The target was a DUF2190 domain-containing protein.

Target sequence: MGISSLFRGRVAEAAIAAHLILKGGVGAMSCVVAAAATDKLLGTSDELDHVTGEMVDMSVSPIASVRLGGTVVAGDPLTSDANGKAIATTTTGNRIIGFAEVGGVLNDVITYLRAPGVI

Starting nanobody, numbered sequentially along the chain: QVQLVESGGGLVQPGGSLRLSCAASGFTFSDSIMTWVRQAPGKGPEWIAVINQRGYTARTDSTKGRFTISRDNAKNTLYLQMTSLKPEDTALYYCAKYVRDSDGRVYEYRGPGTQVTVSS

Co-folded model of the target and the binder:
């Protein structure tokens, strides 16, 4: 069964570049770039950059895209670095956005299977 | 062709346990990322846990660590061990895999599901 891309609108509380990991902001239905593996990771921004106050289309699709903060291989569990980029983690208790579908290196945009939760 | 068939559901009392199974065929199971999803009446689907081809797992916060996903690649079978069951866990549970084609479209392959009912 084919699935369309899924997005949820959230108001940016700061500048948000494309393909970064997002966490909730202070306000209701808002977001900012995630900064740590301990943040509650909600999804990823889409292909557009946004400024404060704009509505961000946050991807919640079963397979979505993210910019890498380092080298990963397919299957790696992905968490956020300090800049909202995805890095591999094996640390029990870290929050993840999901698992890398393909490998890549710093600043590549790759696809991942969405699995927001704890490793 | 991809086939997934779930089993192991049923009626249990609160605090009880169940082990769900998902028999897989028609694809290389050991190379696949596999997911358990549930859908309660009147609600949208909720992913529960995922296991990748290397054995790493992740789980949703909502089950508070009570559910454990595992796989047996020799038997092409995915499992969900459920413990400390609560009425809010009542749902249709199904296993799924997600595939992206060359055009970027995402497909969900799932089984028909197995009903879990937690009730006094």
């Amino acid at each position: 069964m084919g699935i369309s891309s899924l997005f949820r609108g959230r108001v940016a509380e700061a500048a948000i570049a494309a393909h970064l990991i997002l966490k909730g902001g202070v306000g209701a239905m808002s977001c900012v770039v995630a900064a740590a593996a301990t943040d509650k990771l909600l999804g990823t921004s889409d292909e557009l950059d946004h400024v404060t106050g704009e509505m961000v289309d946050m991807s919640v699709s079963p397979i979505a895209s993210v910019r890498l903060g380092g080298t990963v291989v397919a299957g790696d569990p992905l968490t956020s670095d300090a800049n909202g980029k995805a890095i591999a983690t094996t640390t029990t208790g870290n929050r993840i956005i999901g698992f890398a579908e393909v490998g890549g290196v710093l600043n590549d945009v790759i696809t991942y299977l969405r699995a927001p939760g704890v490793i | 062709q991809v086939q997934l068939v779930e089993s192991g559901g049923g009626l249990v009392q609160p605090g009880g346990s169940l082990r769900l199974s998902c028999a897989a065929s028609g694809f290389t199971f050991s190379d696949s990322i596999m997911t358990w999803v549930r859908q309660a009446p009147g609600k949208g689907p909720e992913w529960i846990a995922v296991i990748n081809q290397r054995g790493y797992t992740a789980r949703t916060d909502s089950t508070k660590g009570r559910f454990t996903i595992s796989r047996d690649n020799a038997k092409n079978t995915l499992y969900l061990q459920m413990t400390s069951l609560k009425p809010e866990d009542t749902a249709l549970y199904y296993c799924a895999k997600y595939v992206r084609d060359s055009d970027g479209r995402v497909y969900e392959y799932r089984g028909p599901g197995t009903q879990v009912t937690v009730s006094s």

All structures and binding outcomes described here were computational predictions, and none was measured.

## Trial 1: N52→Y

In the binder's CDR2, N52 hydrogen-bonded to the backbone of target G75 and lay against G75 and F99. Predicted affinity decreased sharply with N52→Y, and the starting design remained the current lead. The variant could not be placed reliably on the target, perhaps because a bulky ring could not reproduce the short amide's hydrogen bond.

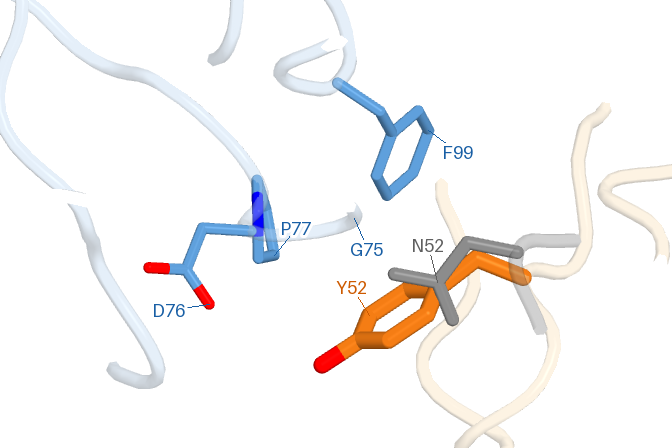
The N52→Y swap, with the old side chain in gray, the new one in orange, and target G75, D76, P77 and F99 in blue. Throughout, dashed lines are the polar contacts of just the one model drawn; only those that persist from model to model count as bonds in the text.

## Trial 2: T57→V

T57→V removed a hydroxyl from a CDR2 residue that only grazed target F99, V118 and I119. Predicted affinity was essentially unchanged, and the swap was not kept. Valine made the same marginal contacts, suggesting that the hydroxyl contributed little.

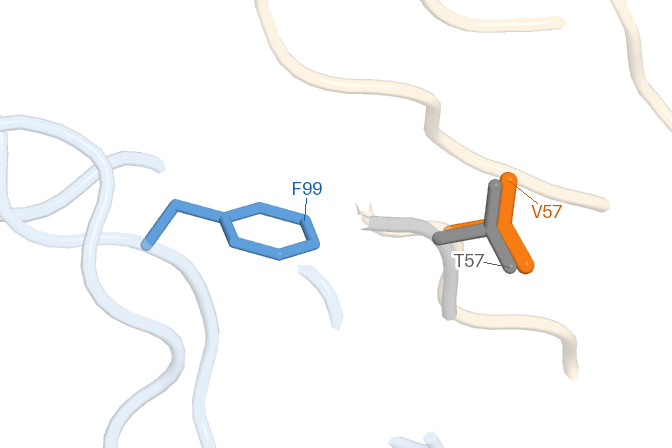
T57→V beside target F99.

## Trial 3: Y107→M

The CDR3 residue Y107, which rested on target M1 and G2, became methionine. The variant performed about as well as the current lead in silico and was set aside. Methionine covered the same two residues, so an aromatic ring seemed unnecessary at the target's N-terminus.

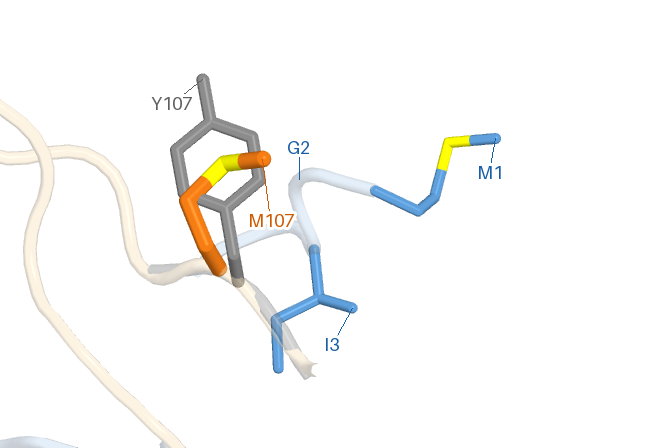
Y107→M with target M1, G2 and I3.

## Trial 4: R100→L

R100 in CDR3 formed a salt bridge with target E101 and contacted I63 and T111. Swapping it for leucine left predicted affinity about level, and arginine was retained. Leucine touched only I63, which implied that the salt bridge offered little net benefit, as is common for exposed charge pairs.

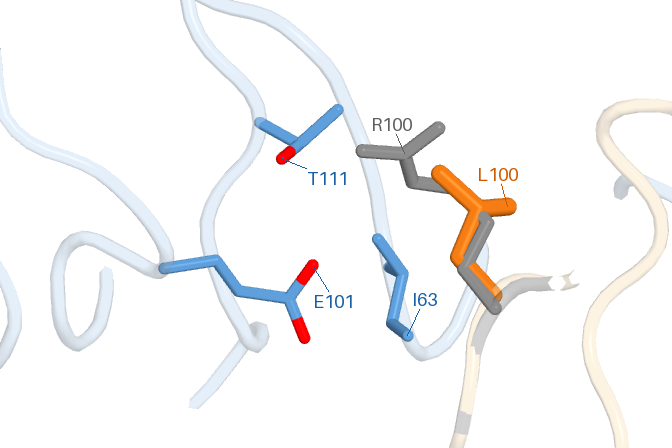
R100→L near target I63, E101 and T111.

## Trial 5: N52→T

N52→T put a small, branched polar residue in place of the asparagine that bonded to target G75 and touched F99. The swap was predicted to impair binding severely and was discarded. No dependable bound arrangement emerged. Since both threonine and tyrosine fared poorly, the site probably depended on asparagine's particular reach and hydrogen-bonding geometry.

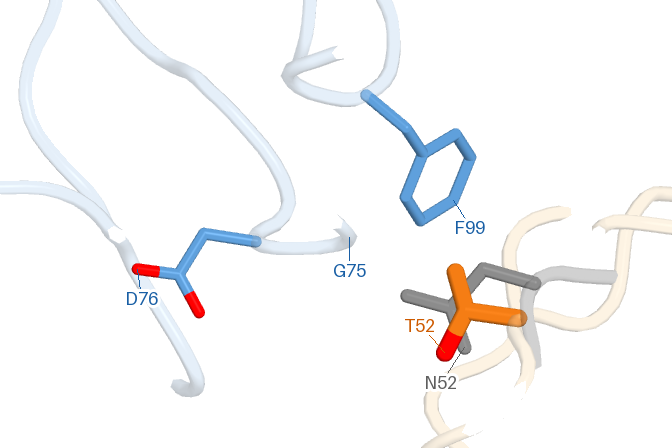
N52→T with target G75, D76 and F99.

## Trial 6: V99→Y

The binder's V99, a CDR3 residue in faint contact with target I63, was swapped for tyrosine. Predicted affinity hardly moved, leaving the current lead in place. The larger ring still only brushed I63, consistent with a position at the margin of the interface.

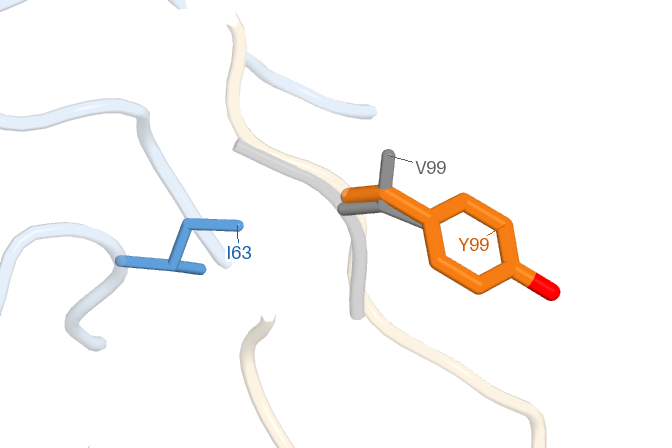
V99→Y near target I63.

## Trial 7: N52→Y/Y56→F

This trial altered two CDR2 residues: N52, which engaged target G75 and F99, and Y56, which lay against P77 and T90. The pair underperformed badly in silico and was dropped. Its binding mode was uncertain, but N52→Y had done similar damage alone, so the result said little about phenylalanine at 56.

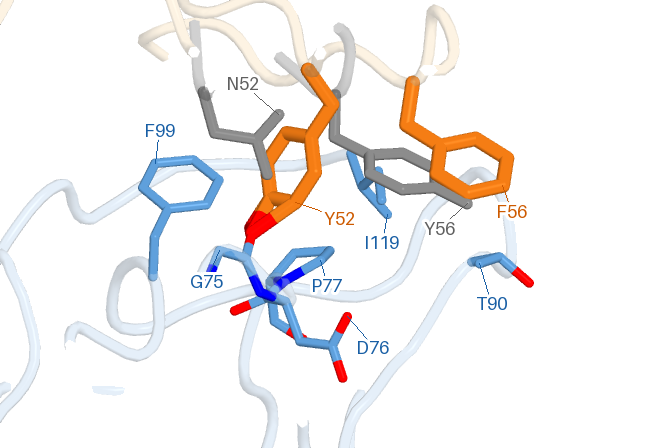
N52→Y/Y56→F among target residues including G75, P77, T90 and F99.

## Trial 8: Y56→F/A58→L

Y56→F/A58→L removed the hydroxyl from the ring beside target P77 and T90 and enlarged a CDR2 alanine that sat against I96 and F99. Predicted affinity decreased steeply, and neither swap was carried forward. No convincing complex was obtained. Leucine may have overfilled the alanine's space, although this trial could not separate the two changes.

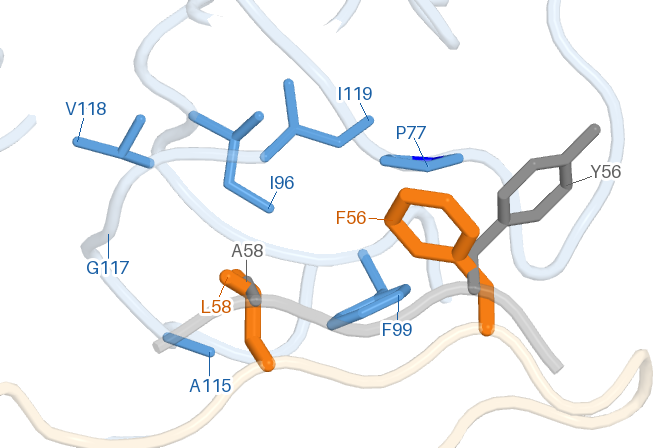
Y56→F/A58→L with target residues including P77, I96, F99 and V118.

## Trial 9: V50→Y

V50 in CDR2, in contact with target F99 and A115, was swapped for tyrosine. The variant outperformed the starting design in silico and became the current lead.

Y50 lay against target A115 and P116, and the surrounding contacts shifted. Binder I33 reached F99 and binder R54 reached G75, while binder W47 left A115 and P116 and binder A58 left F99. The tyrosine appeared to take over the nonpolar patch from framework W47, perhaps covering it more snugly.

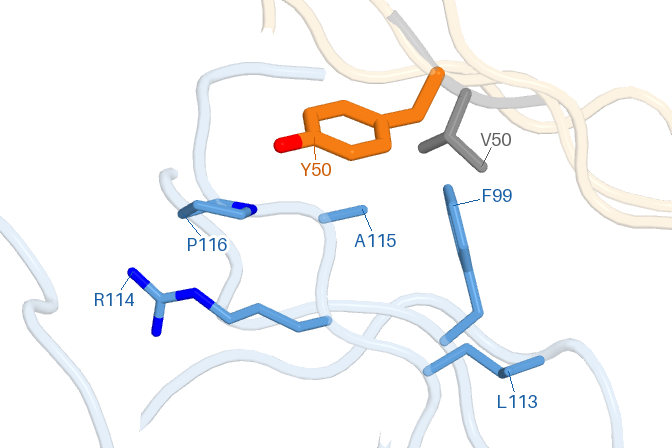
V50→Y with target F99, L113, R114, A115 and P116.

## Trial 10: N52→Y/Y56→A

In the current lead, N52 still bonded to target G75 and touched F99, while Y56 spanned P77, T90 and F99. N52→Y/Y56→A was predicted to impair binding greatly and was rejected. The variant had no well-defined position on the target. Any room freed at 56 apparently failed to rescue tyrosine at 52, and losing the ring at 56 may have carried its own cost.

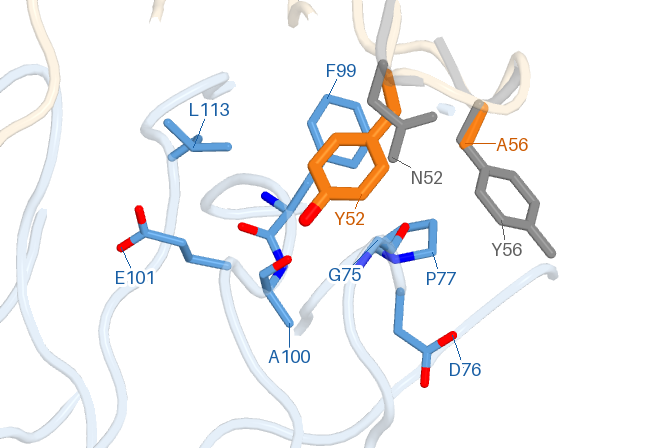
N52→Y/Y56→A laid onto the earlier design's pose, near target residues including G75, P77 and F99.

## Trial 11: A58→L

A58→L was made alone, at a binder residue that now contacted only target I96. A large decrease in predicted affinity followed, so alanine stayed. The modelled complex was too uncertain to interpret, but the outcome suggested limited room here and showed that leucine could have accounted for trial 8.

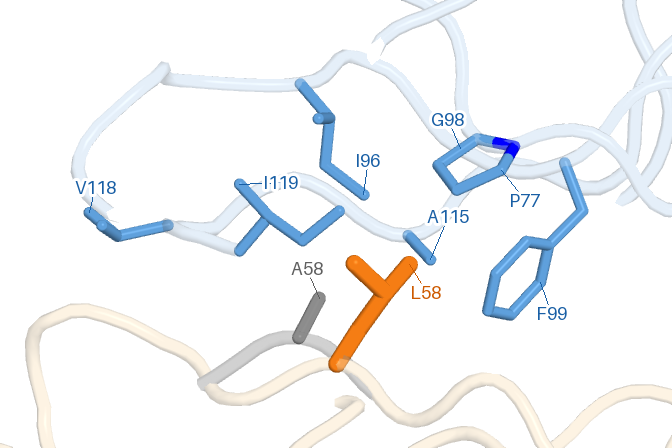
A58→L amid target residues including I96, G98, F99 and A115.

## Trial 12: E108→Y

E108 in CDR3, by now only skimming target M1 and I3, became tyrosine. The variant roughly matched the current lead in silico and did not replace it. Y108 made glancing contact with M1 and P62, and binder I33 lost target F99. The ring was probably too peripheral to bury much surface.

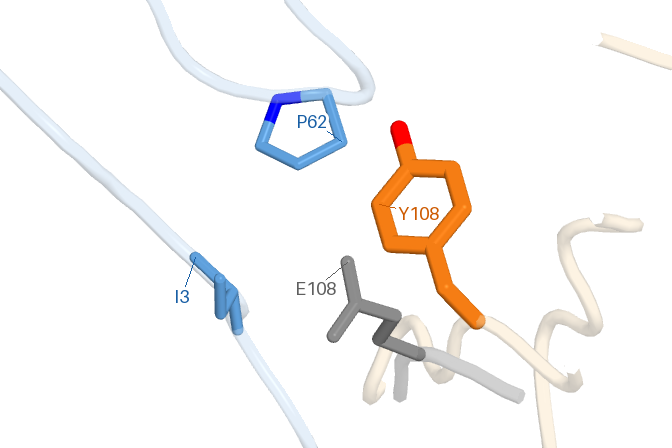
E108→Y beside target I3 and P62.

## Trial 13: A58→M

A58→M placed a long, flexible side chain where alanine met target I96. This variant underperformed the current lead by a wide margin in silico and was not kept.

Methionine reached target I96, F99, A115, P116 and G117. Binder Y50 lost P116 but gained F99, L113 and a hydrogen bond to the R114 backbone. Added contacts therefore did not ensure a better fit: like leucine, methionine probably crowded a spot where the two proteins approached closely.

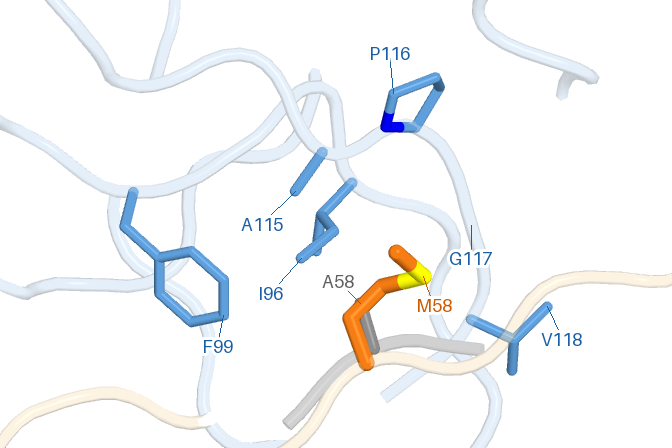
A58→M with target I96, F99 and A115 through V118.

## Trial 14: Y56→N/A58→G

Two binder residues were made smaller: Y56, which covered target P77, T90 and F99, and A58, next to I96. Predicted affinity decreased markedly, and the current lead stood. No trustworthy binding mode was found. Lost ring packing or the extra flexibility of glycine could each have been responsible.

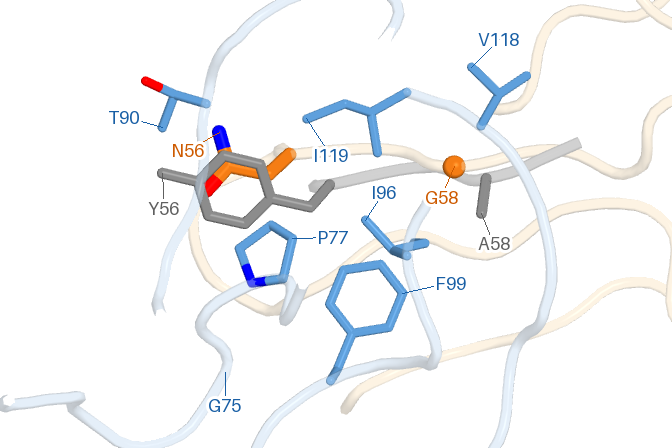
Y56→N/A58→G near target residues including P77, T90, I96 and F99.

## Trial 15: Y98→M

Y98 in CDR3, whose only firm target contact at this stage was P62, was swapped for methionine. Predicted affinity increased, and the variant became the current lead, carrying Y50 and M98. M98 had no persistent contact with the target, and binder I33 lost target F99, so the contacts did not explain the gain.

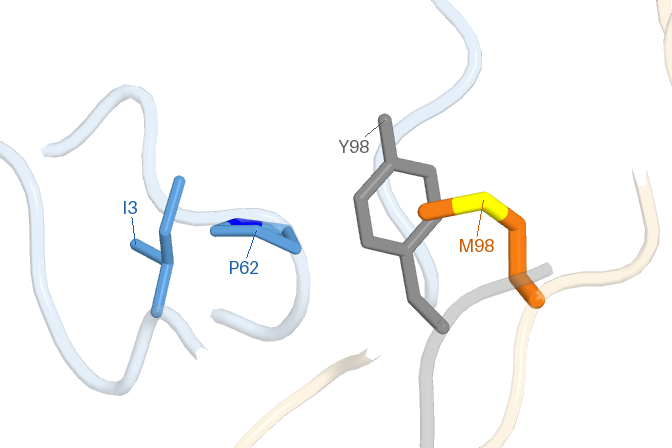
Y98→M with target I3 and P62.

## Trial 16: Y56→F/R59→F

Phenylalanine replaced two CDR2 residues: Y56, then resting on target P77 and T90, and R59, whose backbone hydrogen-bonded to that of target V118. The pair was predicted to improve binding, and both swaps entered the current lead.

F56 contacted F99 as well as P77 and T90, and F59 preserved the backbone bond. Binder framework K64 newly met V118 and hydrogen-bonded to the I119 backbone. A less polar ring at 56 may have suited this largely hydrophobic patch, or the target's C-terminus may have been held more closely, but neither swap could be credited alone.

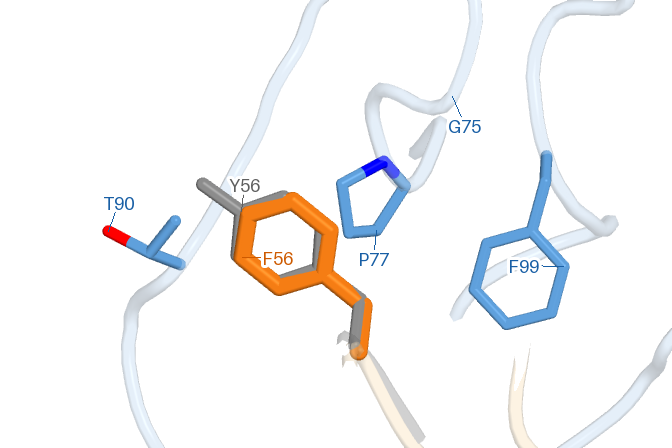
Y56→F with target G75, P77, T90 and F99.

## Trial 17: F56→W/E108→L

F56→W/E108→L enlarged the binder ring lying on target P77, T90 and F99 and removed a charge that scarcely reached M1. The variant greatly underperformed the current lead in silico and was discarded.

W56 kept the same partners, L108 contacted M1 and I3 and formed a backbone bond with M1, and binder M98 reached L113. However, binder Y50 lost F99, R100 lost I63, and V106 lost its backbone bond to I3. Either swap may have shifted the binder enough to disturb these established contacts.

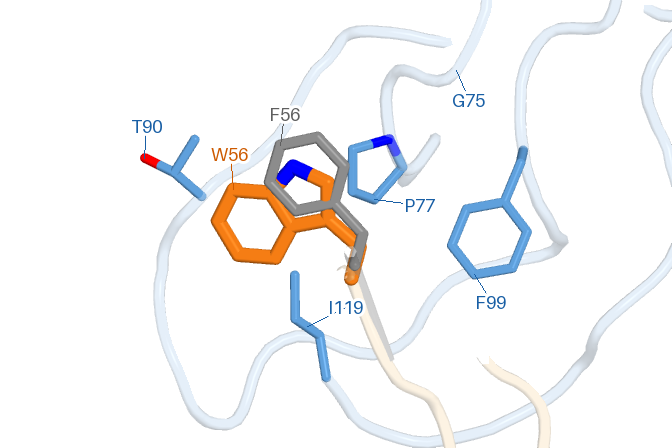
F56→W with target G75, P77, T90, F99 and I119.

## Trial 18: Y50→K/F59→I

Lysine replaced Y50, which covered target F99, A115 and P116, and isoleucine replaced F59, the backbone partner of target V118. Together they were predicted to impair binding strongly, and neither was adopted. The binder could no longer be positioned with confidence. A charge on the nonpolar patch was a plausible cause, though the isoleucine may also have contributed.

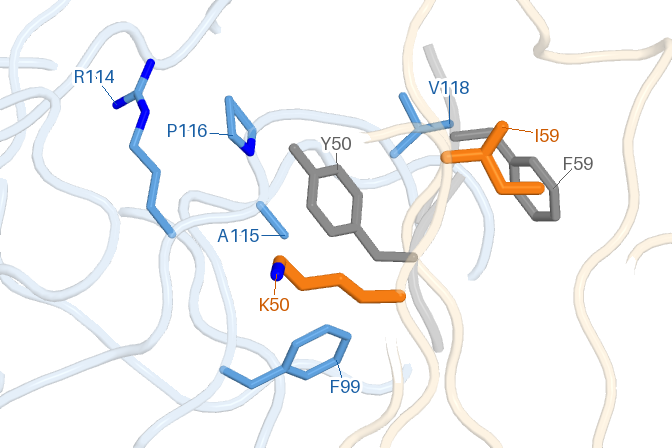
Y50→K/F59→I with target F99, R114, A115, P116 and V118.

## The resulting design

The best design came from trial 16 and carried V50→Y/Y56→F/R59→F/Y98→M. It far outperformed the starting nanobody in silico, and its interface was predicted with confidence.

Final sequence: QVQLVESGGGLVQPGGSLRLSCAASGFTFSDSIMTWVRQAPGKGPEWIAYINQRGFTAFTDSTKGRFTISRDNAKNTLYLQMTSLKPEDTALYYCAKMVRDSDGRVYEYRGPGTQVTVSS

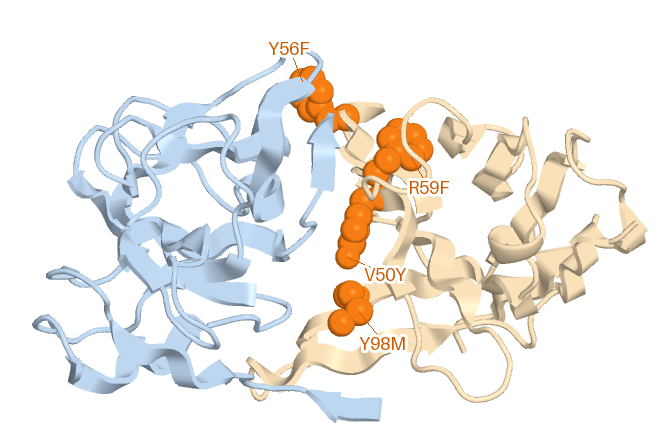
The final complex, with the target in pale blue, the binder in pale orange, and side chains that differ from the start as orange spheres.

The predictions favored an interface carried mainly by CDR2, over the nonpolar surface around target F99. Tyrosine suited binder position 50, against F99, A115 and P116, and phenylalanine at 56, adopted together with F59, covered P77, T90 and F99. Asparagine was preferred at 52, where it bonded to the G75 backbone, and a small alanine at 58, beside I96 and G117.

Polar contacts surrounded this center. Binder F59 and V106 made backbone bonds to target V118 and I3, binder K64 bonded to I119, and binder R54 and D61 formed salt bridges with D76 and R95, although the value of these contacts was not isolated. In CDR3, methionine was favored over tyrosine at 98 for reasons that remained unclear, while positions 99, 100, 107 and 108, like 57 in CDR2, each tolerated the single swap tried.

The predictions argued most clearly against replacing N52 or enlarging A58. On the weaker evidence of paired swaps, they also disfavored lysine at 50 and either a small residue or tryptophan at 56.